# Editing a minibinder against a Laceyella spore coat protein

The target is a spore coat protein from Laceyella.

Target sequence: MEQLTQEELLKLEELLELEALSIKKTQAAINEGNETEWEPLLTEALTMHKQHLQQLIDQLRNHSGQARMQH

Starting binder: SKRMIKSLLKKAKELKKEAENAKLPEKLQEIIDIIQKIINALENSDGDISKAKKDHNRYADELILVIVEKRKYIDLKLAKKIIKTLGGIFILLN

Folding the sequences together gives this model.
């Protein structure tokens, strides 16, 4: 059974922070509300960032608390 | 599979051509550079879908962030094409 190394865990946490920042910035752009033609695209971008964040969270949970990962 | 990765590479390479044809100003050339990183990630995956997904998602997020931050300088039609292509690649990798 193979686990993520400490270096891999730190990289995963770094990626989580990047996703959170991307969500915050995309949501802020939507909240400005002055670019109505862009709003559907910004909403799609927000959805993609949230999906990527969820995948990273799932990967972290599988490593730390639920089941050992296998390759 | 290698067949799926080759199909995604075709989508990414077509996207790169479209971005190049848009004749982006110099400050937006990083869009083309990031698309190339996505192409490289898919090529270097060697058919490993899990590796391709992780690398693609990283560079796709980076590219989407650039589009959001610099949206006033990017044609909306091109931005739509980029984000739709990245979403399509994401769906097929998952």
């Amino acid at each position: 059974m193979e686990q993520l190394t400490q270096e891999e865990l730190l990289k995963l946490e770094e990626l989580l922070e990047l996703e959170a920042l991307s969500i915050k910035k995309t949501q802020a752009a939507i909240n400005e509300g002055n670019e109505t033609e862009w709003e559907p695209l910004l909403t799609e971008a927000l959805t993609m960032h949230k999906q990527h964040l969820q995948q990273l969270i799932d990967q972290l949970r599988n490593h730390s608390g639920q089941a050992r990962m296998q390759h | 599979s290698k067949r799926m990765i080759k199909s995604l590479l075709k989508k990414a390479k077509e996207l790169k051509k479209e971005a190049e044809n848009a004749k982006l100003p110099e400050k937006l050339q990083e869009i083309i550079d990031i698309i190339q990183k996505i192409i490289n990630a898919l090529e270097n995956s060697d058919g490993d879908i899990s590796k391709a997904k992780k690398d693609h998602n990283r560079y796709a997020d980076e590219l989407i962030l650039v589009i959001v931050e610099k949206r006033k300088y990017i044609d909306l039609k091109l931005a739509k094409k980029i984000i739709k292509t990245l979403g399509g690649i994401f769906i097929l990798l998952n």

All structures and outcomes here are computed predictions, judged at the binding interface, rather than measurements.

## 1. K53R

What happens when one positive side chain replaces another? The binder's K53, in helix 3, only grazes the target's Q55.

Result: The mutant ranks level with the starting design, which remains the parent. R53 finds no lasting contact, so this position probably contributes little.

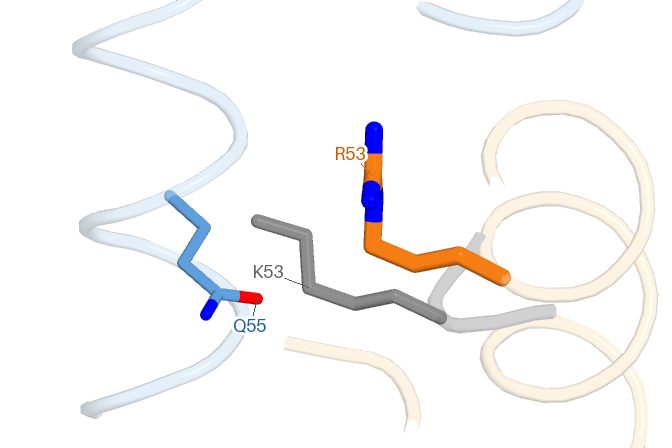
K53R near the target's Q55, with the old side chain in gray, the new one in orange and target residues in blue. These views use one predicted model apiece and draw its polar contacts as dashes; the discussion ignores those that don't recur across predictions.

## 2. E69T

How much does the charge at binder position 69 matter? E69, in helix 3, lies against the target's K25 and forms a salt bridge with it.

Result: The ranking hardly moves, and the parent stays. The short, neutral T69 only brushes K25, suggesting that the salt bridge is dispensable.

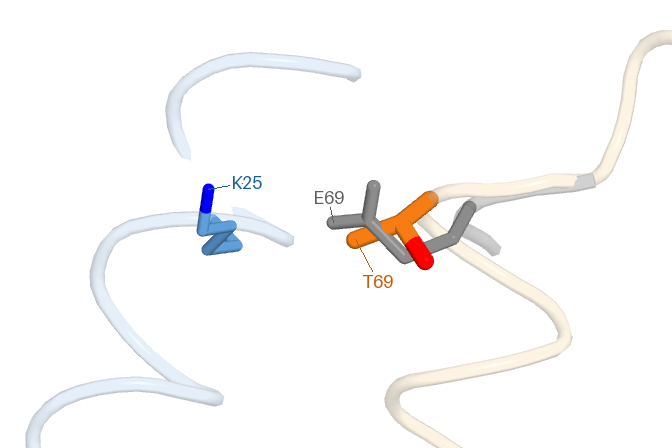
E69T beside the target's K25.

## 3. L76G/F90Y

What if helix 4 loses a side chain and gains a hydroxyl? The binder's L76 rests on the target's E37 and W38, while F90 meets Q51, H52 and Q55.

Result: This pair ranks lower and is dropped. The mutant has no reliably predicted pose. Glycine could cost both packing and helix stability, but its effect cannot be separated from the tyrosine's.

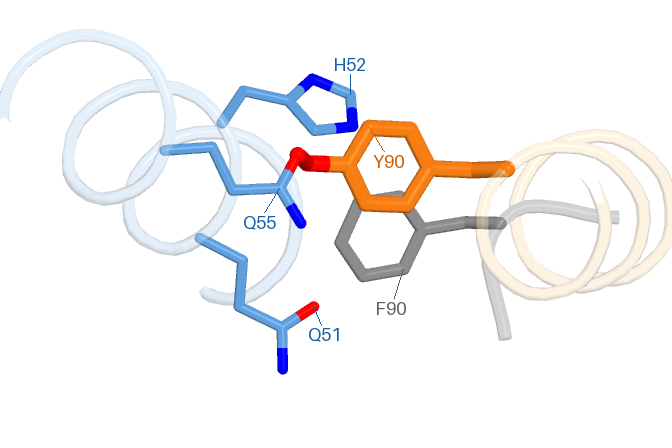
F90Y with the target's Q51, H52 and Q55.

## 4. A79E

How does an acid fare in place of a small alanine? The binder's A79, in helix 4, sits against the target's W38.

Result: The mutant ranks far worse, and A79 stays. No dependable pose emerges. Glutamate probably brings too much bulk and charge to a snug, nonpolar spot.

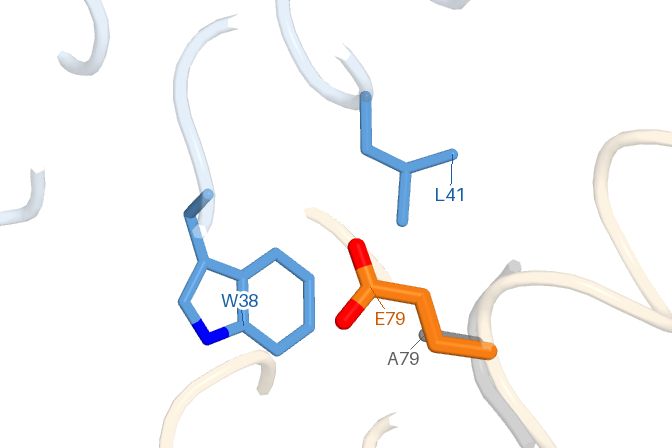
A79E laid onto the parent's pose, near the target's W38 and L41.

## 5. A79R

What about the opposite charge? Arginine replaces the same binder alanine against the target's W38.

Result: It too ranks far lower, with an uncertain pose, and is discarded. Since both charges fare badly, the likely problem is fitting a long, charged side chain where a methyl group sat.

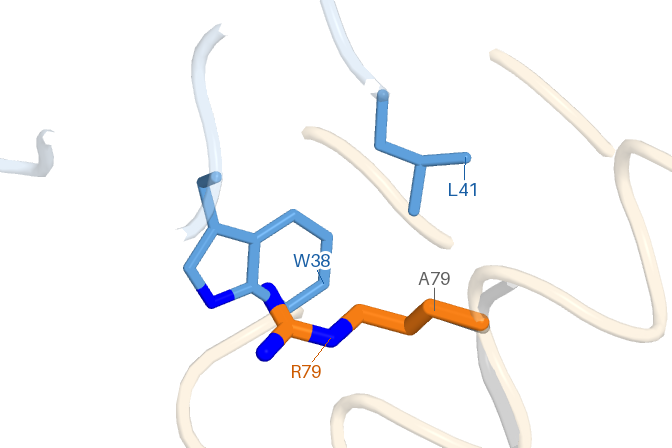
A79R laid onto the parent's pose, near the target's W38 and L41.

## 6. N57K/D61Y

What do larger side chains do in helix 3? The binder's N57 touches the target's H52 and hydrogen-bonds to Q55. D61 lies against the target's E19, H49 and H52, hydrogen-bonding to H52 but sharing E19's negative charge.

Result: The parent stays, as the mutant ranks worse. Its placement on the target is uncertain. Crowding or lost hydrogen bonds could be responsible, and either edit could be the cause.

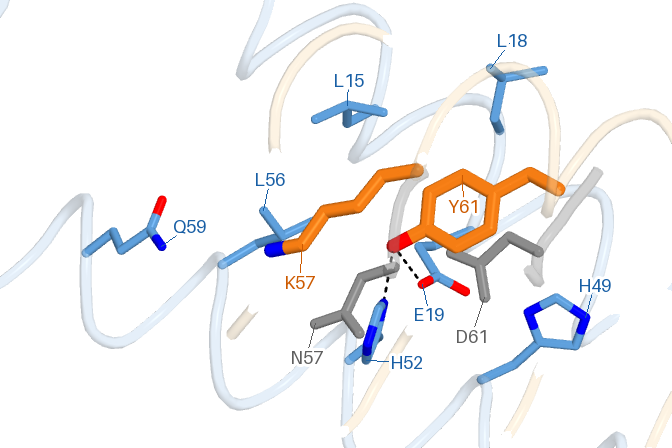
N57K/D61Y among target residues including E19, H49 and H52.

## 7. F90L

What does the aromatic ring at binder position 90 contribute? F90 lies across the target's Q51, H52 and Q55.

Result: The ranking is essentially unchanged, and the edit is not kept. L90 only skims the target's M48 and Q55, so the ring's packing appears to count for little.

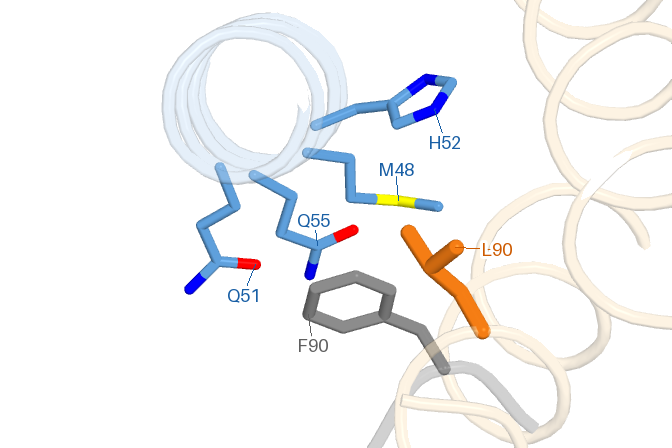
F90L with the target's M48, Q51, H52 and Q55.

## 8. R71I/L76M

How do two nonpolar replacements fare around the target's W38? The binder's R71, in helix 3, contacts the target's A29, E35 and W38, with salt bridges to E32 and E35. L76 meets the target's E37 and W38.

Result: The mutant ranks far lower and is set aside. No pose is predicted with confidence. Isoleucine cannot make arginine's salt bridges, a plausible cause, though M76 may share the responsibility.

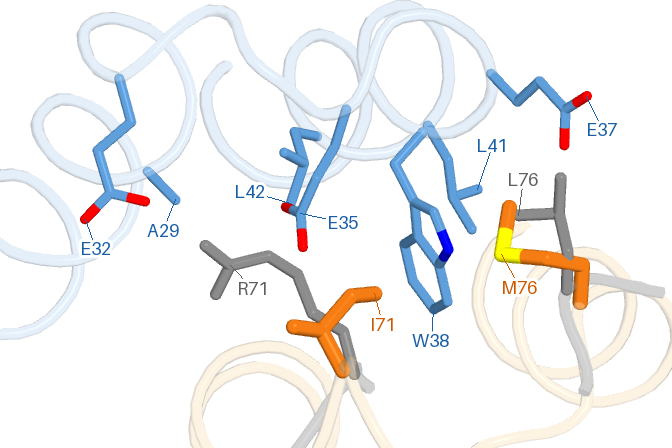
R71I/L76M laid onto the parent's pose, near target residues including E32, E35, E37 and W38.

## 9. N57Q/I64L

What do two conservative edits do? The binder's N57 contacts the target's H52 and Q55, while I64, in helix 3, nestles against A45, M48 and H49.

Result: The mutant ranks about the same, leaving the parent in place. Q57 touches the target's H52 and hydrogen-bonds to its backbone. L64 keeps M48 and H49 but loses A45. Elsewhere, the binder's D61 reaches the target's L18, and R71 reaches L42. These small gains and losses seem to balance.

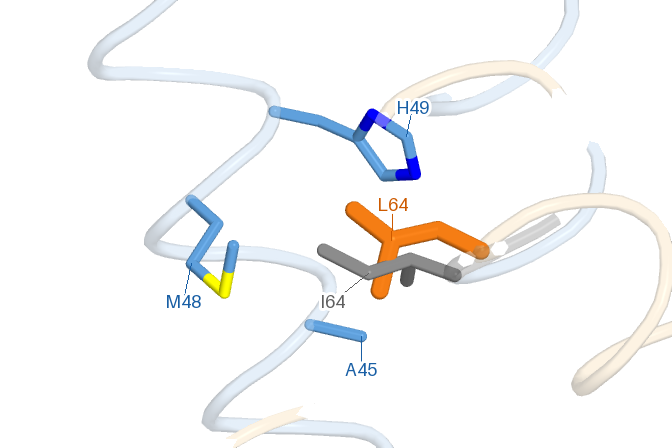
I64L against the target's A45, M48 and H49.

## 10. D61N

What if binder position 61 keeps its size but loses its charge? D61 hydrogen-bonds to the target's H52 and lies against H49 and the acidic E19.

Result: The mutant ranks higher and becomes the parent. N61 still touches the target's E19 and H49, and now hydrogen-bonds to S22 and H49. The binder's R71 also gains the target's L42, while F90 loses Q55. A compact amide probably suits this site because it can hydrogen-bond without repelling E19.

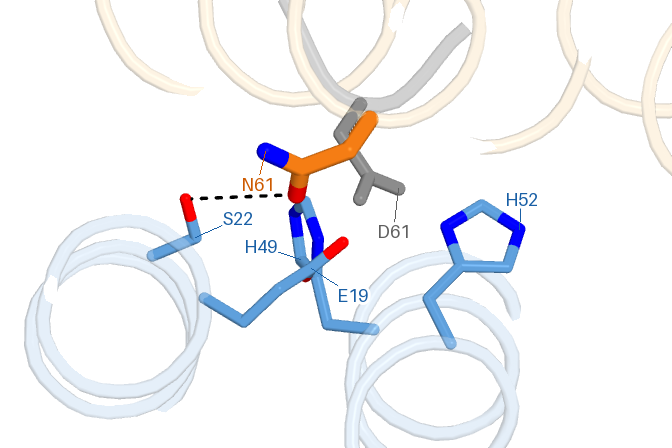
D61N among the target's E19, S22, H49 and H52.

## 11. L65K

How does lysine compare with leucine one helical turn further on? The binder's L65 rests against the target's S22 and K25.

Result: L65K ranks better and is carried forward. K65 only brushes the target's S22 and H49. The binder's N61 gains contact with the target's H52 but loses its hydrogen bond to S22. The binder's K53 and V68 also slip away from the target's Q55 and T26, respectively. These contacts do not explain the improvement.

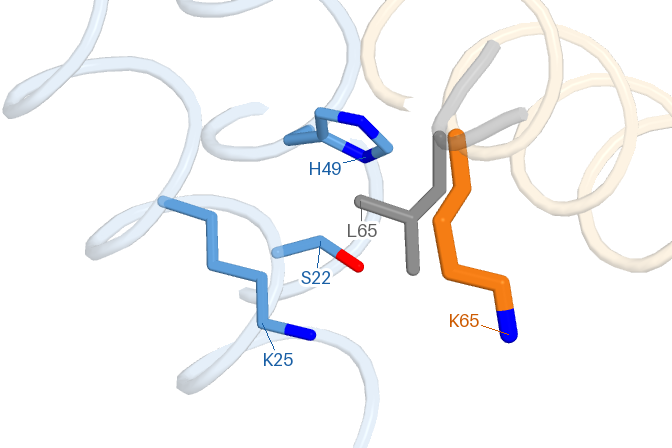
L65K near the target's S22, K25 and H49.

## 12. R58P/I74F

What happens with a proline in helix 3 and an aromatic ring in the following loop? The binder's R58 lightly touches the target's K11, L15 and H52, and I74 grazes W38.

Result: The pair ranks lower and is not kept. P58 settles against the target's L15 and F74 against W38, and the binder's K54 gains a salt bridge to the target's E8. N61 trades its hold on the target's H49 for hydrogen bonds to E19 and H52. Proline may distort the helix and shift N61, though neither edit is tested alone.

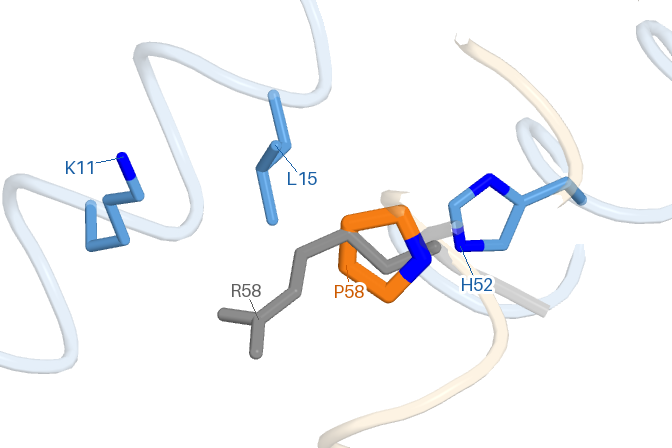
R58P near the target's K11, L15 and H52.

## 13. E69Y/F90A

What if one binder position gains a ring while another loses one? In this parent, E69 forms a salt bridge with the target's K25, and F90 touches Q51.

Result: The mutant ranks higher, and both edits join the parent. Y69 lies against the target's K25, while A90 makes no consistent contact. A ring can cover lysine's hydrocarbon stem, which may help, but the credit cannot be assigned to either edit. The pair fits earlier signs that neither old contact is essential.

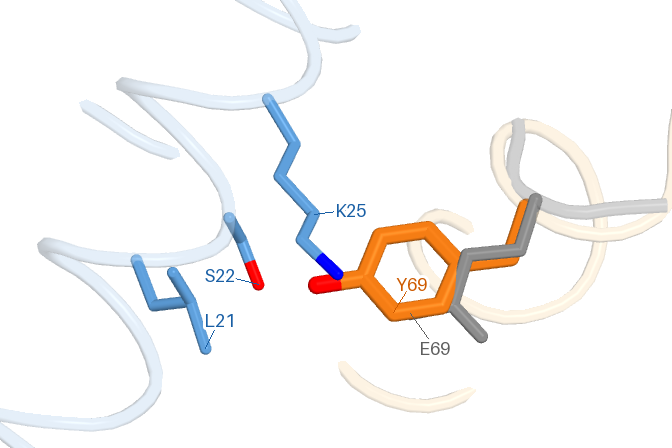
E69Y with the target's L21, S22 and K25.

## 14. Y69H/L76R

What comes of a smaller ring and an added positive charge? The binder's Y69 leans on the target's K25, and L76 on E37 and W38.

Result: There is no real change in rank, so the parent stands. H69 lets go of the target's K25. R76 keeps both of leucine's partners and adds a salt bridge to E37. The binder's N57 moves against the target's Q55, but I67 loses W38 and I83 loses L41. Lost packing may offset the new charge pair.

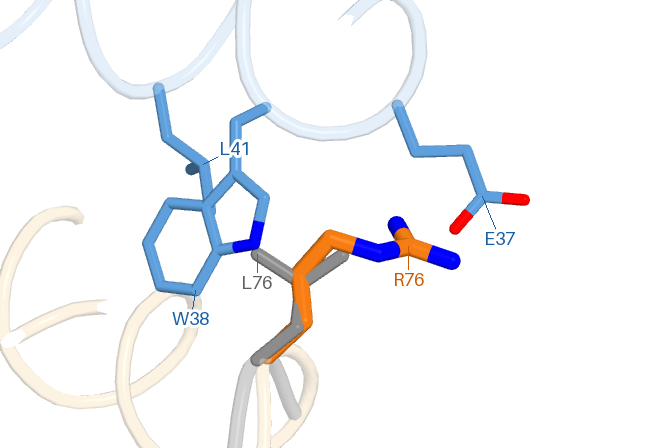
L76R beside the target's E37, W38 and L41.

## 15. E14K

What does a charge reversal in helix 1 do? The binder's E14 has no regular contact with the target.

Result: The mutant ranks alongside the parent and is not adopted. K14 makes no lasting contact either, and is probably too distant to matter.

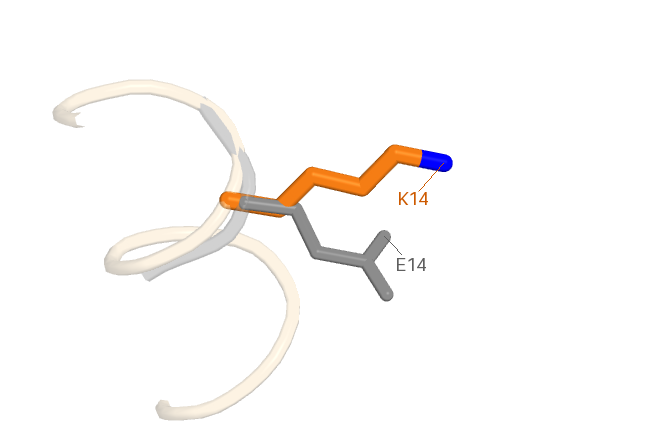
E14K, with no target residue close enough to be drawn.

## 16. H56Y/G87K

What happens when two lightly engaged binder positions grow? H56, in helix 3, has no stable target contact, and G87, in helix 4, only just reaches the target's M48.

Result: This mutant ranks better and takes over as parent. K87 lies along the target's E44 and M48 and forms a salt bridge with E44, while Y56 stays out of steady contact. Lysine is the likelier contributor, offering a nonpolar stem to methionine and a positive tip to glutamate, but it is not tested alone.

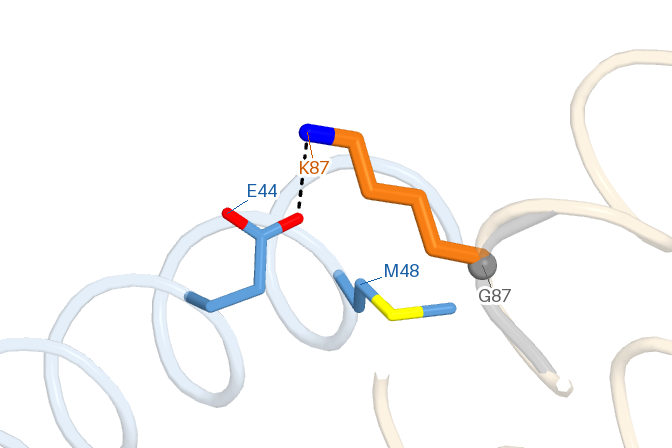
G87K with the target's E44 and M48.

## 17. R58M/Y69L

How do flexible, nonpolar side chains compare at these binder positions? R58 touches the target's L15 and sits near the similarly charged K11, while Y69 rests on K25.

Result: The two designs rank about equally, and the parent is retained. M58 keeps the target's L15 and L69 keeps K25, so similar packing may explain the tie. Removing the charge near K11 brings no visible benefit in this pairing.

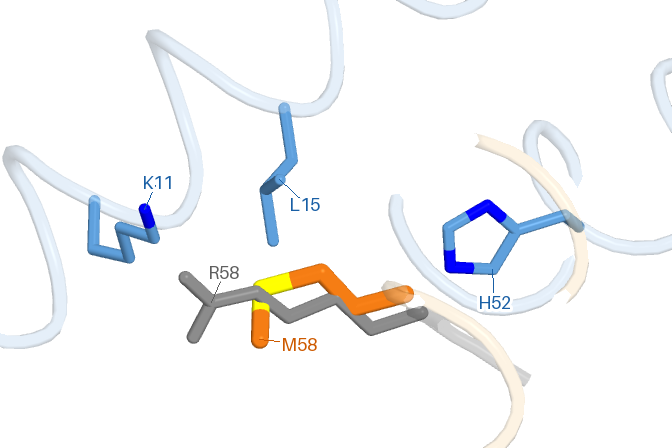
R58M near the target's K11, L15 and H52.

## The final design

The best design is mutant 16, carrying H56Y/D61N/L65K/E69Y/G87K/F90A. It ranks far higher than the starting design, and its interface is predicted with confidence.

Final binder: SKRMIKSLLKKAKELKKEAENAKLPEKLQEIIDIIQKIINALENSDGDISKAKKDYNRYANELIKVIVYKRKYIDLKLAKKIIKTLKGIAILLN

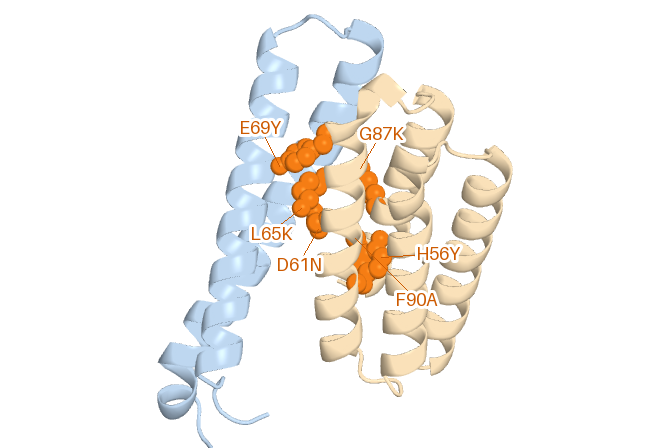
The final complex, with the target in pale blue, the binder in pale orange and side chains that differ from the start as orange spheres.

## What this target wants

The predictions favor nonpolar packing from helices 3 and 4. The binder's I67, L76 and a small A79 surround the target's W38. I64 covers the target's A45, M48 and H49, V68 meets T26 and L42, and K80 and I83 lie against L41. Several of these positions are never edited, so their role is inferred from contacts alone.

Around that core, the predictions favor a compact, neutral hydrogen-bonding residue at binder position 61, beside the target's E19 and H49, with N57 bonding to Q55. Long, positive side chains appear to suit binder positions 71 and 87, facing the target's E35 and E44. Lysine is preferred to leucine at 65 for unclear reasons. Position 69 accepts varied side chains near the target's K25, and 90 needs no ring.

The clearest things to avoid are a large, charged residue at binder position 79 and an acid at 61. Proline at 58, tyrosine at 61, glycine at 76 and the loss of R71 also deserve caution, although each ranks worse only in company with another edit.